Engineer: The target is a TIGR01244 family phosphatase from Halomonadaceae, and the binder is an antibody Fv, numbered sequentially along each chain.

Target: MTIQQVEDGVGLSGAMTAEDLENAQQQGFQALICNRRPAESADHDEQALAQKAQSLGLSWTCIPVATGEYSDADVAAFHEALETLPRPLLIFCRSGRRSIHLWALARIRHDGEQPETVLERMRALGHDPETLRPLLEPAGGSPDPE

Starting Fv: VH: QVQLLESGAELARPGASVKLSCKASGYTFTSRAMQWVRQRPGQGLEWIGAIWIRYGTTRYSQKFKGKATLTADTSSSTASMQLSSLASEDSAVYYCARGAGDLDYWGQGTSVTVSS VL: DIQMTQSPSSLSASLGGKVTITCKANQDIDNDLAWYQHKPGKGPRLLIYYASSLQSGISSRFSGSGSGRDYSFSISNLEPEDAATYYCLQYFNFILTFGGGTKLEIK

In silico complex, binder last:
């Protein structure tokens, strides 16, 4: 299991096993945000992982999404989790891509961070910013009056 | 239930344009991307392009840049594709499909026939 | 830019048997791969997404595997209704590429 630091107090991982949850707890993580869908993979048993997280005293939140399909409600829920879950927290999906997308959208839409700053963070973590650009408001001149 | 209902068959002359529509129901239209795919007679599926409904941003297959134009009307929950400068090789069945990658719901297909 | 090579282009198999279809990408696509069943007169049906995830409502007779550039799709315990054309689709970076398709005939 490889954990990348997205920001202070927020780590990013790919697919997690019960052993990975133990390792995360031992590293001091206090919460997880799972972005994988139910039945997404035979290796992913969300209910078992949630029960394991509870047994370790870890907060567990699941915001299941498909790649590139992030509703306003999904982004808002992700942002609320970033605001309210104990830190350090770990966000994850299968490869980390969906989790880093939701993080980016939450920071841009709800915290007003500049898109280029957030896209550069994604790139530094090895995630192609072009996978997010269709989901961002197009860059351009000032809005029309009205 | 999620449903994508495509417009009816089109018969067009070479050089004309047609506009195909795909009316979505059973989900929040702006929460999902929409894809367009075609199948020419005797050939496999070809990706045309995608539209992310929320902002109207689009991506196109290189082959279809300048040929296809994707739009969406959120008030009617309808995605549309305009095909311009039609040629005989554009005769095909055209599908809309929901999603940004794993396309989980598809329309029934619209037949476009280009003949002189 | 991403090219998908699907093999074989056609095959025949017996009821109750098993078939395997492969797709190979010209680069790593990070499991952004789906498998579709397409029958004449209908829209394609999603069977497998994310290389190995079974779509809701799809029989567990369908399975997918692979990673990186090399992906496989299998149908076990073949039924007459499985006669169709099957396609892989890669969607890495939201530029989509279909494989060439595999026409499956049930004898």
């Amino acid at each position: 299991m490889t954990i990348q630091q997205v920001e202070d107090g927020v780590g990013l991982s790919g697919a997690m096993t019960a052993e990975d949850l133990e390792n995360a707890q031992q590293q001091g993580f206090q919460a997880l945000i799972c972005n994988r869908r139910p039945a997404e993979s035979a290796d992913h048993d969300e209910q078992a992982l949630a029960q394991k997280a509870q047994s370790l005293g870890l907060s567990w939140t699941c915001i299941p999404v498909a790649t590139g399909e992030y509703s306003d409600a999904d982004v808002a829920a992700f942002h609320e989790a970033l605001e309210t879950l104990p830190r350090p927290l770990l966000i994850f999906c299968r490869s980390g891509r969906r989790s880093i997308h939701l993080w980016a959208l939450a920071r841009i839409r709800h915290d007003g961070e500049q898109p280029e700053t957030v896209l550069e963070r994604m790139r530094a973590l090895g995630h192609d910013p072009e996978t997010l650009r269709p989901l961002l408001e197009p860059a351009g001149g000032s809005p029309d009056p009205e | 239930q999620v449903q994508l209902l495509e417009s009816g068959a089109e018969l067009a002359r070479p050089g004309a344009s047609v506009k195909l529509s795909c009316k979505a129901s059973g989900y929040t239209f702006t929460s999902r991307a929409m894809q367009w795919v075609r199948q020419r007679p005797g050939q496999g599926l070809e990706w045309i392009g995608a539209i992310w409904i929320r902002y109207g941003t689009t991506r196109y297959s290189q082959k279809f840049k300048g040929k296809a134009t994707l739009t969406a009307d959120t008030s009617s929950s309808t995605a549309s594709m305009q095909l311009s400068s039609l040629a005989s090789e554009d005769s095909a069945v055209y599908y809309c499909a929901r999603g940004a990658g794993d396309l989980d719901y598809w329309g029934q297909g619209t037949s476009v026939t280009v003949s002189s | 830019d991403i090219q998908m090579t699907q093999s074989p282009s056609s095959l025949s198999a017996s009821l109750g048997g098993k078939v395997t279809i492969t797709c190979k990408a010209n680069q790593d696509i990070d499991n952004d791969l789906a498998w579709y069943q397409h029958k004449p007169g209908k829209g394609p049906r999603l069977l497998i997404y994310y290389a190995s995830s079974l779509q809701s409502g799809i029989s567990s007779r369908f399975s997918g595997s692979g990673s990186g550039r090399d992906y496989s799709f299998s149908i076990s315990n073949l039924e007459p209704e499985d006669a169709a054309t099957y396609y892989c689709l890669q969607y890495f970076n939201f530029i989509l590429t279909f494989g060439g398709g595999t026409k499956l005939e049930i004898k």

What does the site look like?

Analyst: The target offers basic Arg37, Arg94, Arg97 and Arg98, acidic Glu40, Glu69 and Asp72, and a nonpolar patch at Pro134 and Leu135. All structures and binding changes here are computed predictions, unconfirmed by measurement.

Engineer: What does light-chain Asn31→Asp + Asn93→Thr do?

Analyst: Asn31 rests against target Arg94, and Asn93 against target Thr131. The modelled interface improves greatly, making this variant the parent for further mutations. Asp31 only grazes Arg94 and Thr93 has no lasting contact, but the light-chain Phe92 backbone gains a hydrogen bond to target Arg97. Extra negative charge may suit these arginines, though neither mutation can be credited alone.

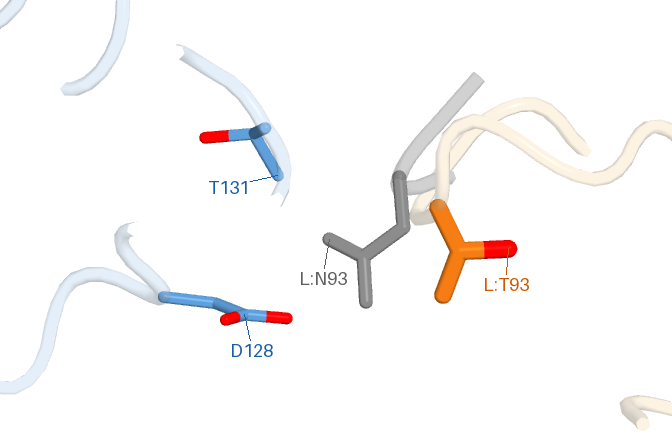
Light-chain Asn93→Thr, with the old side chain gray, the new one orange, and target Asp128 and Thr131 blue. Each close-up shows one of several predicted models, with close polar atoms joined by dashes; a bond that most other predictions lack is treated as absent in the text.

Engineer: And heavy-chain Ala33→Gly + light-chain Asp32→Tyr?

Analyst: Ala33's backbone hydrogen-bonds to target Glu69, while Asp32 forms salt bridges with target Arg94 and Arg97. The modelled interface deteriorates sharply. Glycine keeps the backbone bond, and tyrosine hydrogen-bonds to target Ser95 and Arg97, so the lost salt bridges are the likelier cost.

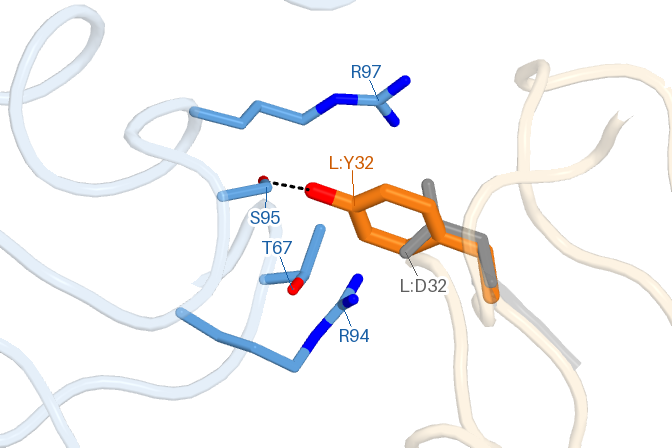
Light-chain Asp32→Tyr beside target Arg94, Ser95 and Arg97.

Engineer: What about heavy-chain Gly101→Arg?

Analyst: Gly101 just brushes target Thr67 and Glu69. With arginine, the modelled interface deteriorates severely, and no reliable pose emerges. There may be no room for a long side chain.

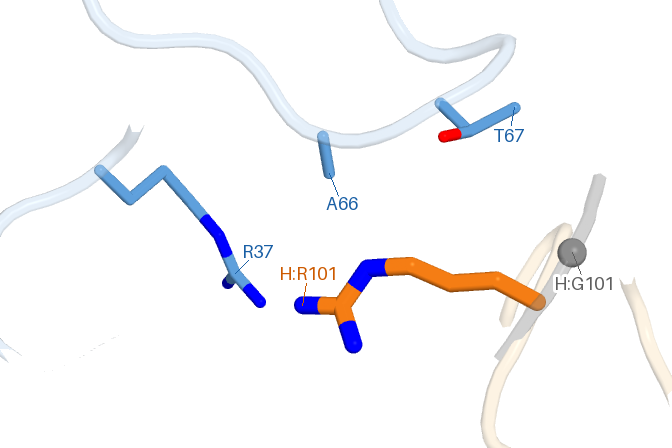
Heavy-chain Gly101→Arg near target Arg37, Ala66 and Thr67.

Engineer: Light-chain Tyr50→His?

Analyst: Tyr50 lies against target Glu40, Arg94 and Arg98, and hydrogen-bonds to Thr67 and Arg98. The modelled interface deteriorates greatly, leaving the Fv's placement uncertain. The shorter histidine probably cannot span those partners.

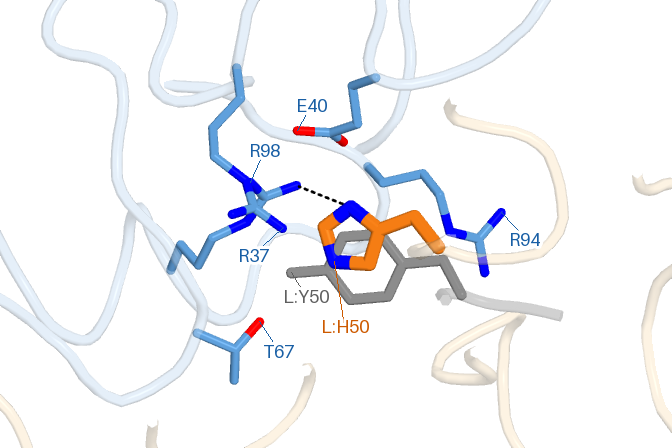
Light-chain Tyr50→His among target Glu40, Thr67, Arg94 and Arg98.

Engineer: How does heavy-chain Tyr55→Arg + light-chain Phe92→Tyr fare?

Analyst: Tyr55 covers target Leu135 through Pro138, and Phe92 has its backbone bond to target Arg97. Under this pair the modelled interface deteriorates markedly. Tyr92 leans on Arg97, while Arg55 gives up the ring's packing and sits near target Arg109, where repulsion is plausible.

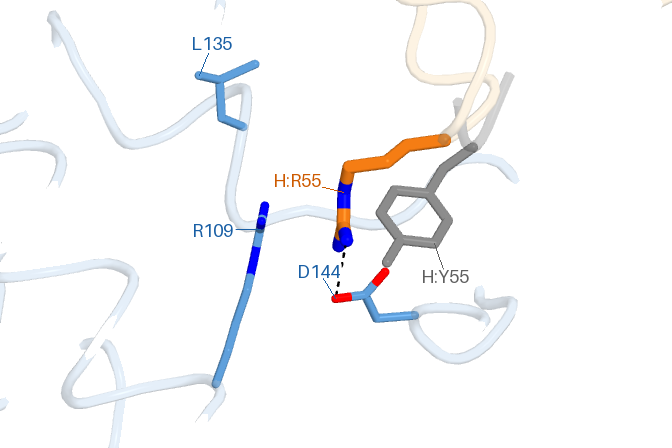
Heavy-chain Tyr55→Arg near target Arg109 and Leu135, with the parent overlaid on the new pose.

Engineer: Light-chain Tyr49→Thr + Phe92→Trp?

Analyst: Framework residue Tyr49 packs against target Arg37 and Glu40; Phe92 bonds to target Arg97 through its backbone. The modelled interface deteriorates substantially, and the pose moves. Trp92 keeps that bond and adds packing, but Thr49 makes no stable contact. Either the lost ring or the enlarged one could be responsible.

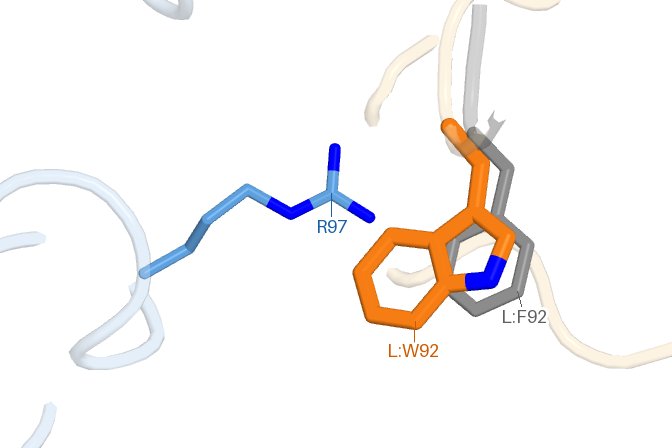
Light-chain Phe92→Trp beside target Arg97.

Engineer: What happens with light-chain Ser53→Gly?

Analyst: Ser53 hydrogen-bonds to the backbone of target Glu40. The modelled interface deteriorates. Glycine makes a backbone-to-backbone bond instead, which apparently does not make up for the hydroxyl.

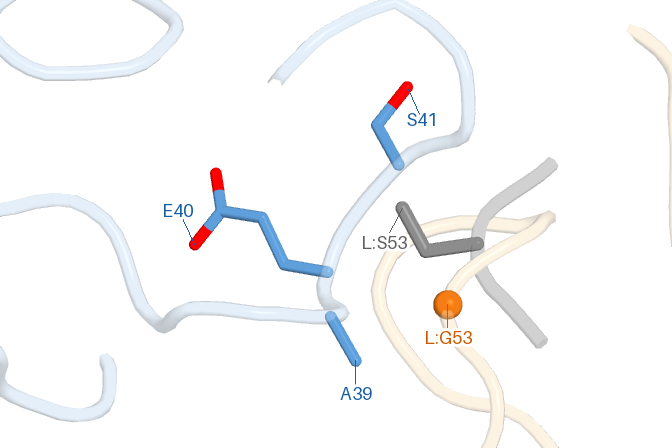
Light-chain Ser53→Gly near target Ala39, Glu40 and Ser41.

Engineer: And light-chain Ser53→Asn?

Analyst: Starting from the same serine bond to target Glu40, the modelled interface deteriorates sharply. Asparagine keeps the bond and adds packing against target Glu40 and Ser41, so the local contacts do not explain the result. Heavy-chain Ser31 and Arg54 lose packing elsewhere, perhaps because the extra bulk disturbs the fit.

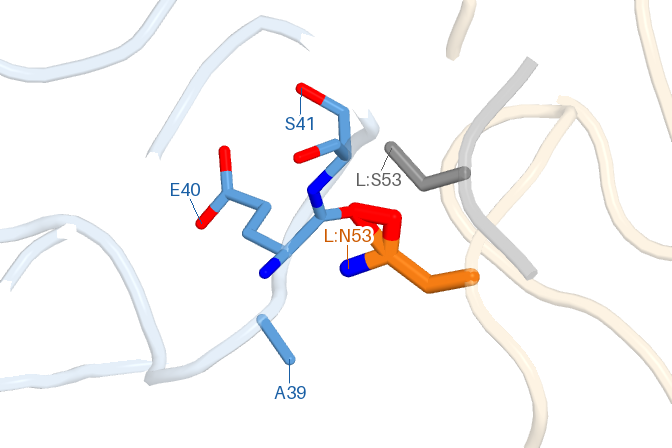
Light-chain Ser53→Asn near target Ala39, Glu40 and Ser41.

Engineer: Heavy-chain Ser31→Lys + light-chain Asp32→Gln?

Analyst: Ser31 touches target Ser71, and Asp32 pairs with target Arg94 and Arg97. Here the modelled interface deteriorates severely, with no dependable pose. Neutral glutamine cannot form those salt bridges, although lysine's size or charge may also hurt.

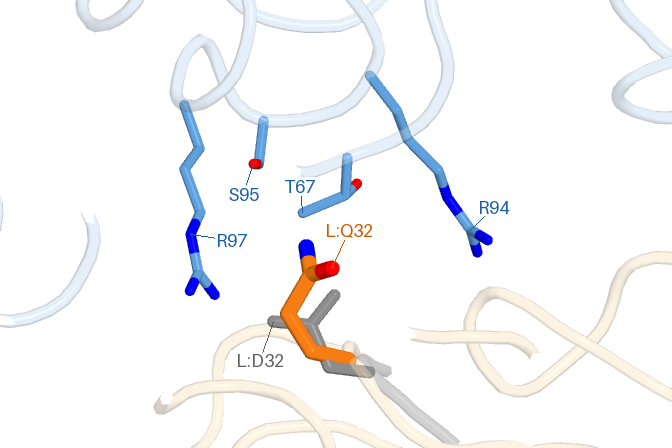
Light-chain Asp32→Gln beside target Arg94, Ser95 and Arg97.

Engineer: What about heavy-chain Arg54→Gln + Thr57→Trp?

Analyst: Arg54 forms a salt bridge with target Asp72 while lying against the like-charged target Arg109; Thr57 touches target Pro134. The modelled interface deteriorates greatly. In a shifted pose, Gln54 only hydrogen-bonds to Asp72, and Trp57 meets target Leu135 and Glu137. Heavy-chain Trp52 and Tyr55 lose some packing, suggesting that the new ring displaces its neighbours, though the lost salt bridge may matter too.

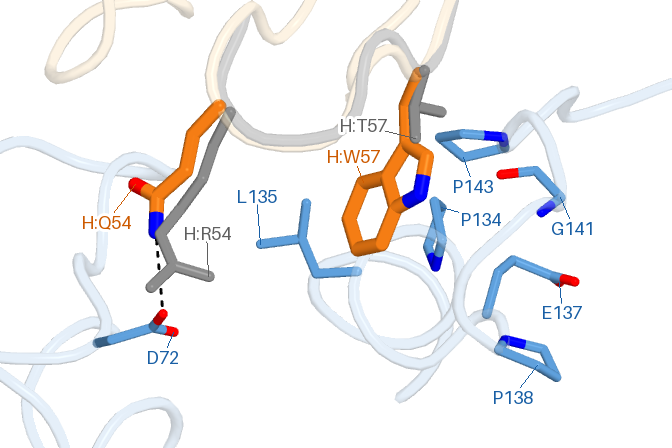
Heavy-chain Arg54→Gln + Thr57→Trp near target Asp72, Pro134, Leu135 and Glu137, with the parent overlaid on the new pose.

Engineer: Light-chain Tyr50→Phe + Tyr91→Leu?

Analyst: Tyr50 hydrogen-bonds to target Thr67 and Arg98, whereas Tyr91 only skims target Thr67 and Arg97. The modelled interface deteriorates by a wide margin. Phe50 still packs but loses both hydrogen bonds, and Leu91 hardly reaches Arg97. The missing hydroxyl at position 50 is a likely cause, but it is not isolated.

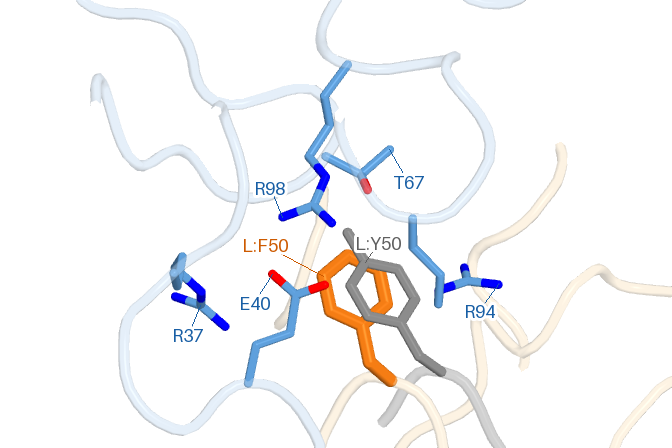
Light-chain Tyr50→Phe among target Glu40, Thr67, Arg94 and Arg98.

Engineer: Heavy-chain Gly99→Arg + light-chain Tyr49→Ala?

Analyst: Gly99 grazes target Glu69, and Tyr49 rests on target Arg37 and Glu40. With both replaced, the modelled interface deteriorates steeply, and the Fv cannot be placed with confidence. Crowding by arginine and loss of the ring are both plausible reasons.

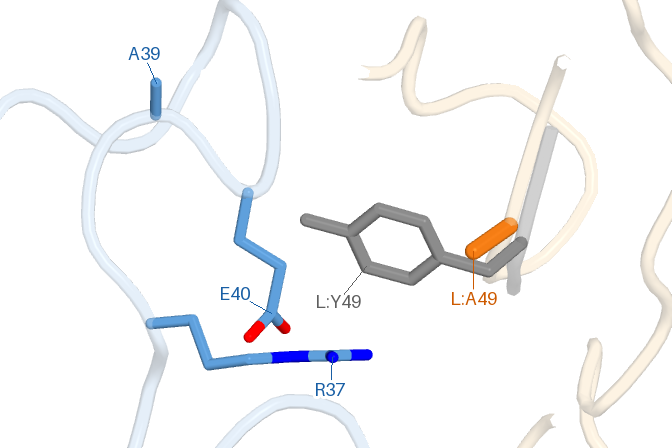
Light-chain Tyr49→Ala near target Arg37 and Glu40, with the variant overlaid on the parent's pose.

Engineer: How does heavy-chain Arg32→His fare?

Analyst: Arg32 packs against target Glu69 and forms a salt bridge with it. The modelled interface improves, and this variant becomes the parent. Histidine keeps the packing without the salt bridge, so contacts alone do not explain the gain. A compact, mostly neutral ring may cost less to bury than a flexible, charged arginine.

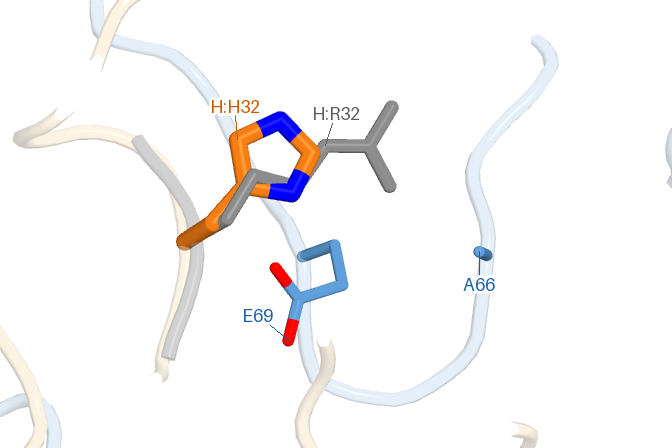
Heavy-chain Arg32→His beside target Ala66 and Glu69.

Engineer: Light-chain Asp31→Ile + Phe92→Trp?

Analyst: Asp31 lightly touches target Arg94, and Phe92's backbone bonds to target Arg97. Against the new parent, the modelled interface deteriorates sharply. Both new side chains pack against those arginines, but light-chain Asp30 loses its backbone bond to Arg94. Removing a negative charge or adding bulk may outweigh the extra packing.

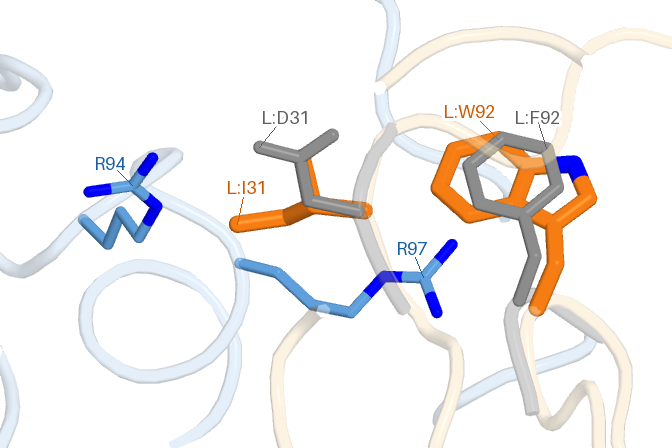
Light-chain Asp31→Ile + Phe92→Trp beside target Arg94 and Arg97.

Engineer: And heavy-chain Trp52→Phe?

Analyst: Trp52 sits on target Pro134 and Leu135. The modelled interface deteriorates markedly. Phenylalanine touches both, but heavy-chain Tyr55 loses target Pro138 as nearby contacts rearrange. The smaller ring probably covers this nonpolar patch less fully.

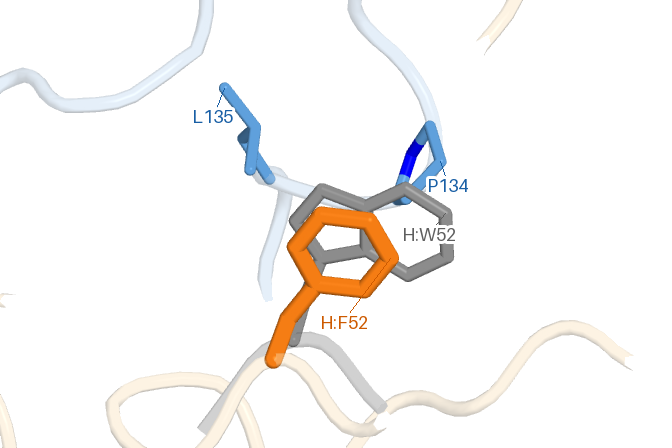
Heavy-chain Trp52→Phe beside target Pro134 and Leu135.

Engineer: Light-chain Ser53→Lys?

Analyst: The parent's serine still bonds to the backbone of target Glu40. With lysine, the modelled interface deteriorates severely, and no trustworthy pose appears. Alongside glycine and asparagine, this suggests that the position needs a small hydrogen-bonding side chain.

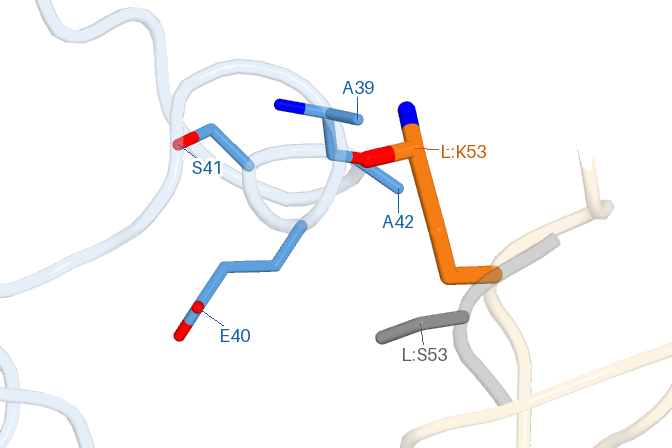
Light-chain Ser53→Lys near target Ala39, Glu40, Ser41 and Ala42.

Engineer: What does light-chain Asp32→Glu do?

Analyst: Asp32 bridges target Arg94 and Arg97. The modelled interface is essentially unchanged, so the parent stays. Glutamate keeps both salt bridges, and light-chain Asp31 gains one with Arg94. Charge seems to matter more here than exact length.

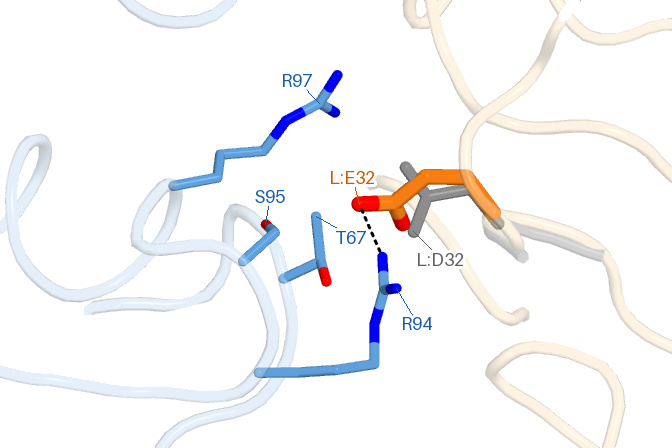
Light-chain Asp32→Glu beside target Arg94, Ser95 and Arg97.

Engineer: Which design is best overall?

Analyst: The one carrying light-chain Asn31→Asp + Asn93→Thr and heavy-chain Arg32→His. Its modelled interface improves greatly on the starting one and is predicted with confidence.

Final Fv: VH: QVQLLESGAELARPGASVKLSCKASGYTFTSHAMQWVRQRPGQGLEWIGAIWIRYGTTRYSQKFKGKATLTADTSSSTASMQLSSLASEDSAVYYCARGAGDLDYWGQGTSVTVSS VL: DIQMTQSPSSLSASLGGKVTITCKANQDIDDDLAWYQHKPGKGPRLLIYYASSLQSGISSRFSGSGSGRDYSFSISNLEPEDAATYYCLQYFTFILTFGGGTKLEIK

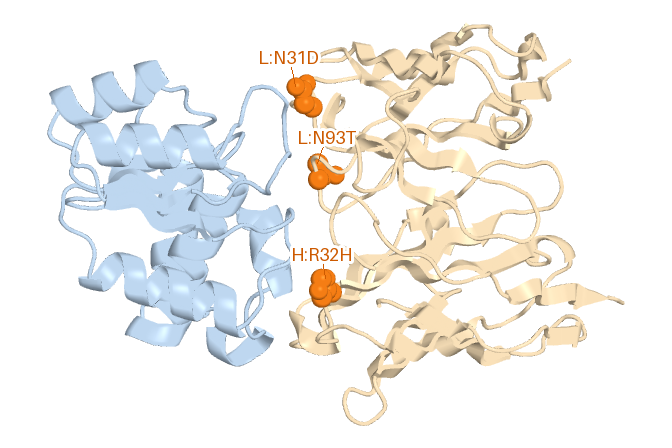
The final complex, with the target pale blue, the binder pale orange and the mutated side chains as orange spheres.

Engineer: So what does this target want from a binder?

Analyst: The predictions favor acids facing its arginines: Asp or Glu at light-chain 32 for target Arg94 and Arg97, possibly helped by light-chain Asp31. Heavy-chain Asp102 likewise pairs with target Arg37, though no variant tests it. Around target Glu40 they favor light-chain Tyr49, Tyr50 with its hydroxyl, and the small, polar Ser53.

On the heavy chain, they favor the broad rings of Trp52 and Tyr55 over target Pro134 through Pro138, Arg54 opposite target Asp72, and histidine over arginine at position 32, beside target Glu69.

They disfavor arginine at heavy-chain 101, a smaller ring at heavy-chain 52 and larger side chains at light-chain 53. From paired mutations only, they also argue against neutralizing the acids at light-chain 31 and 32, or adding bulk at light-chain 92 and heavy-chain 57 and 99. Extra contacts alone do not ensure better predicted binding.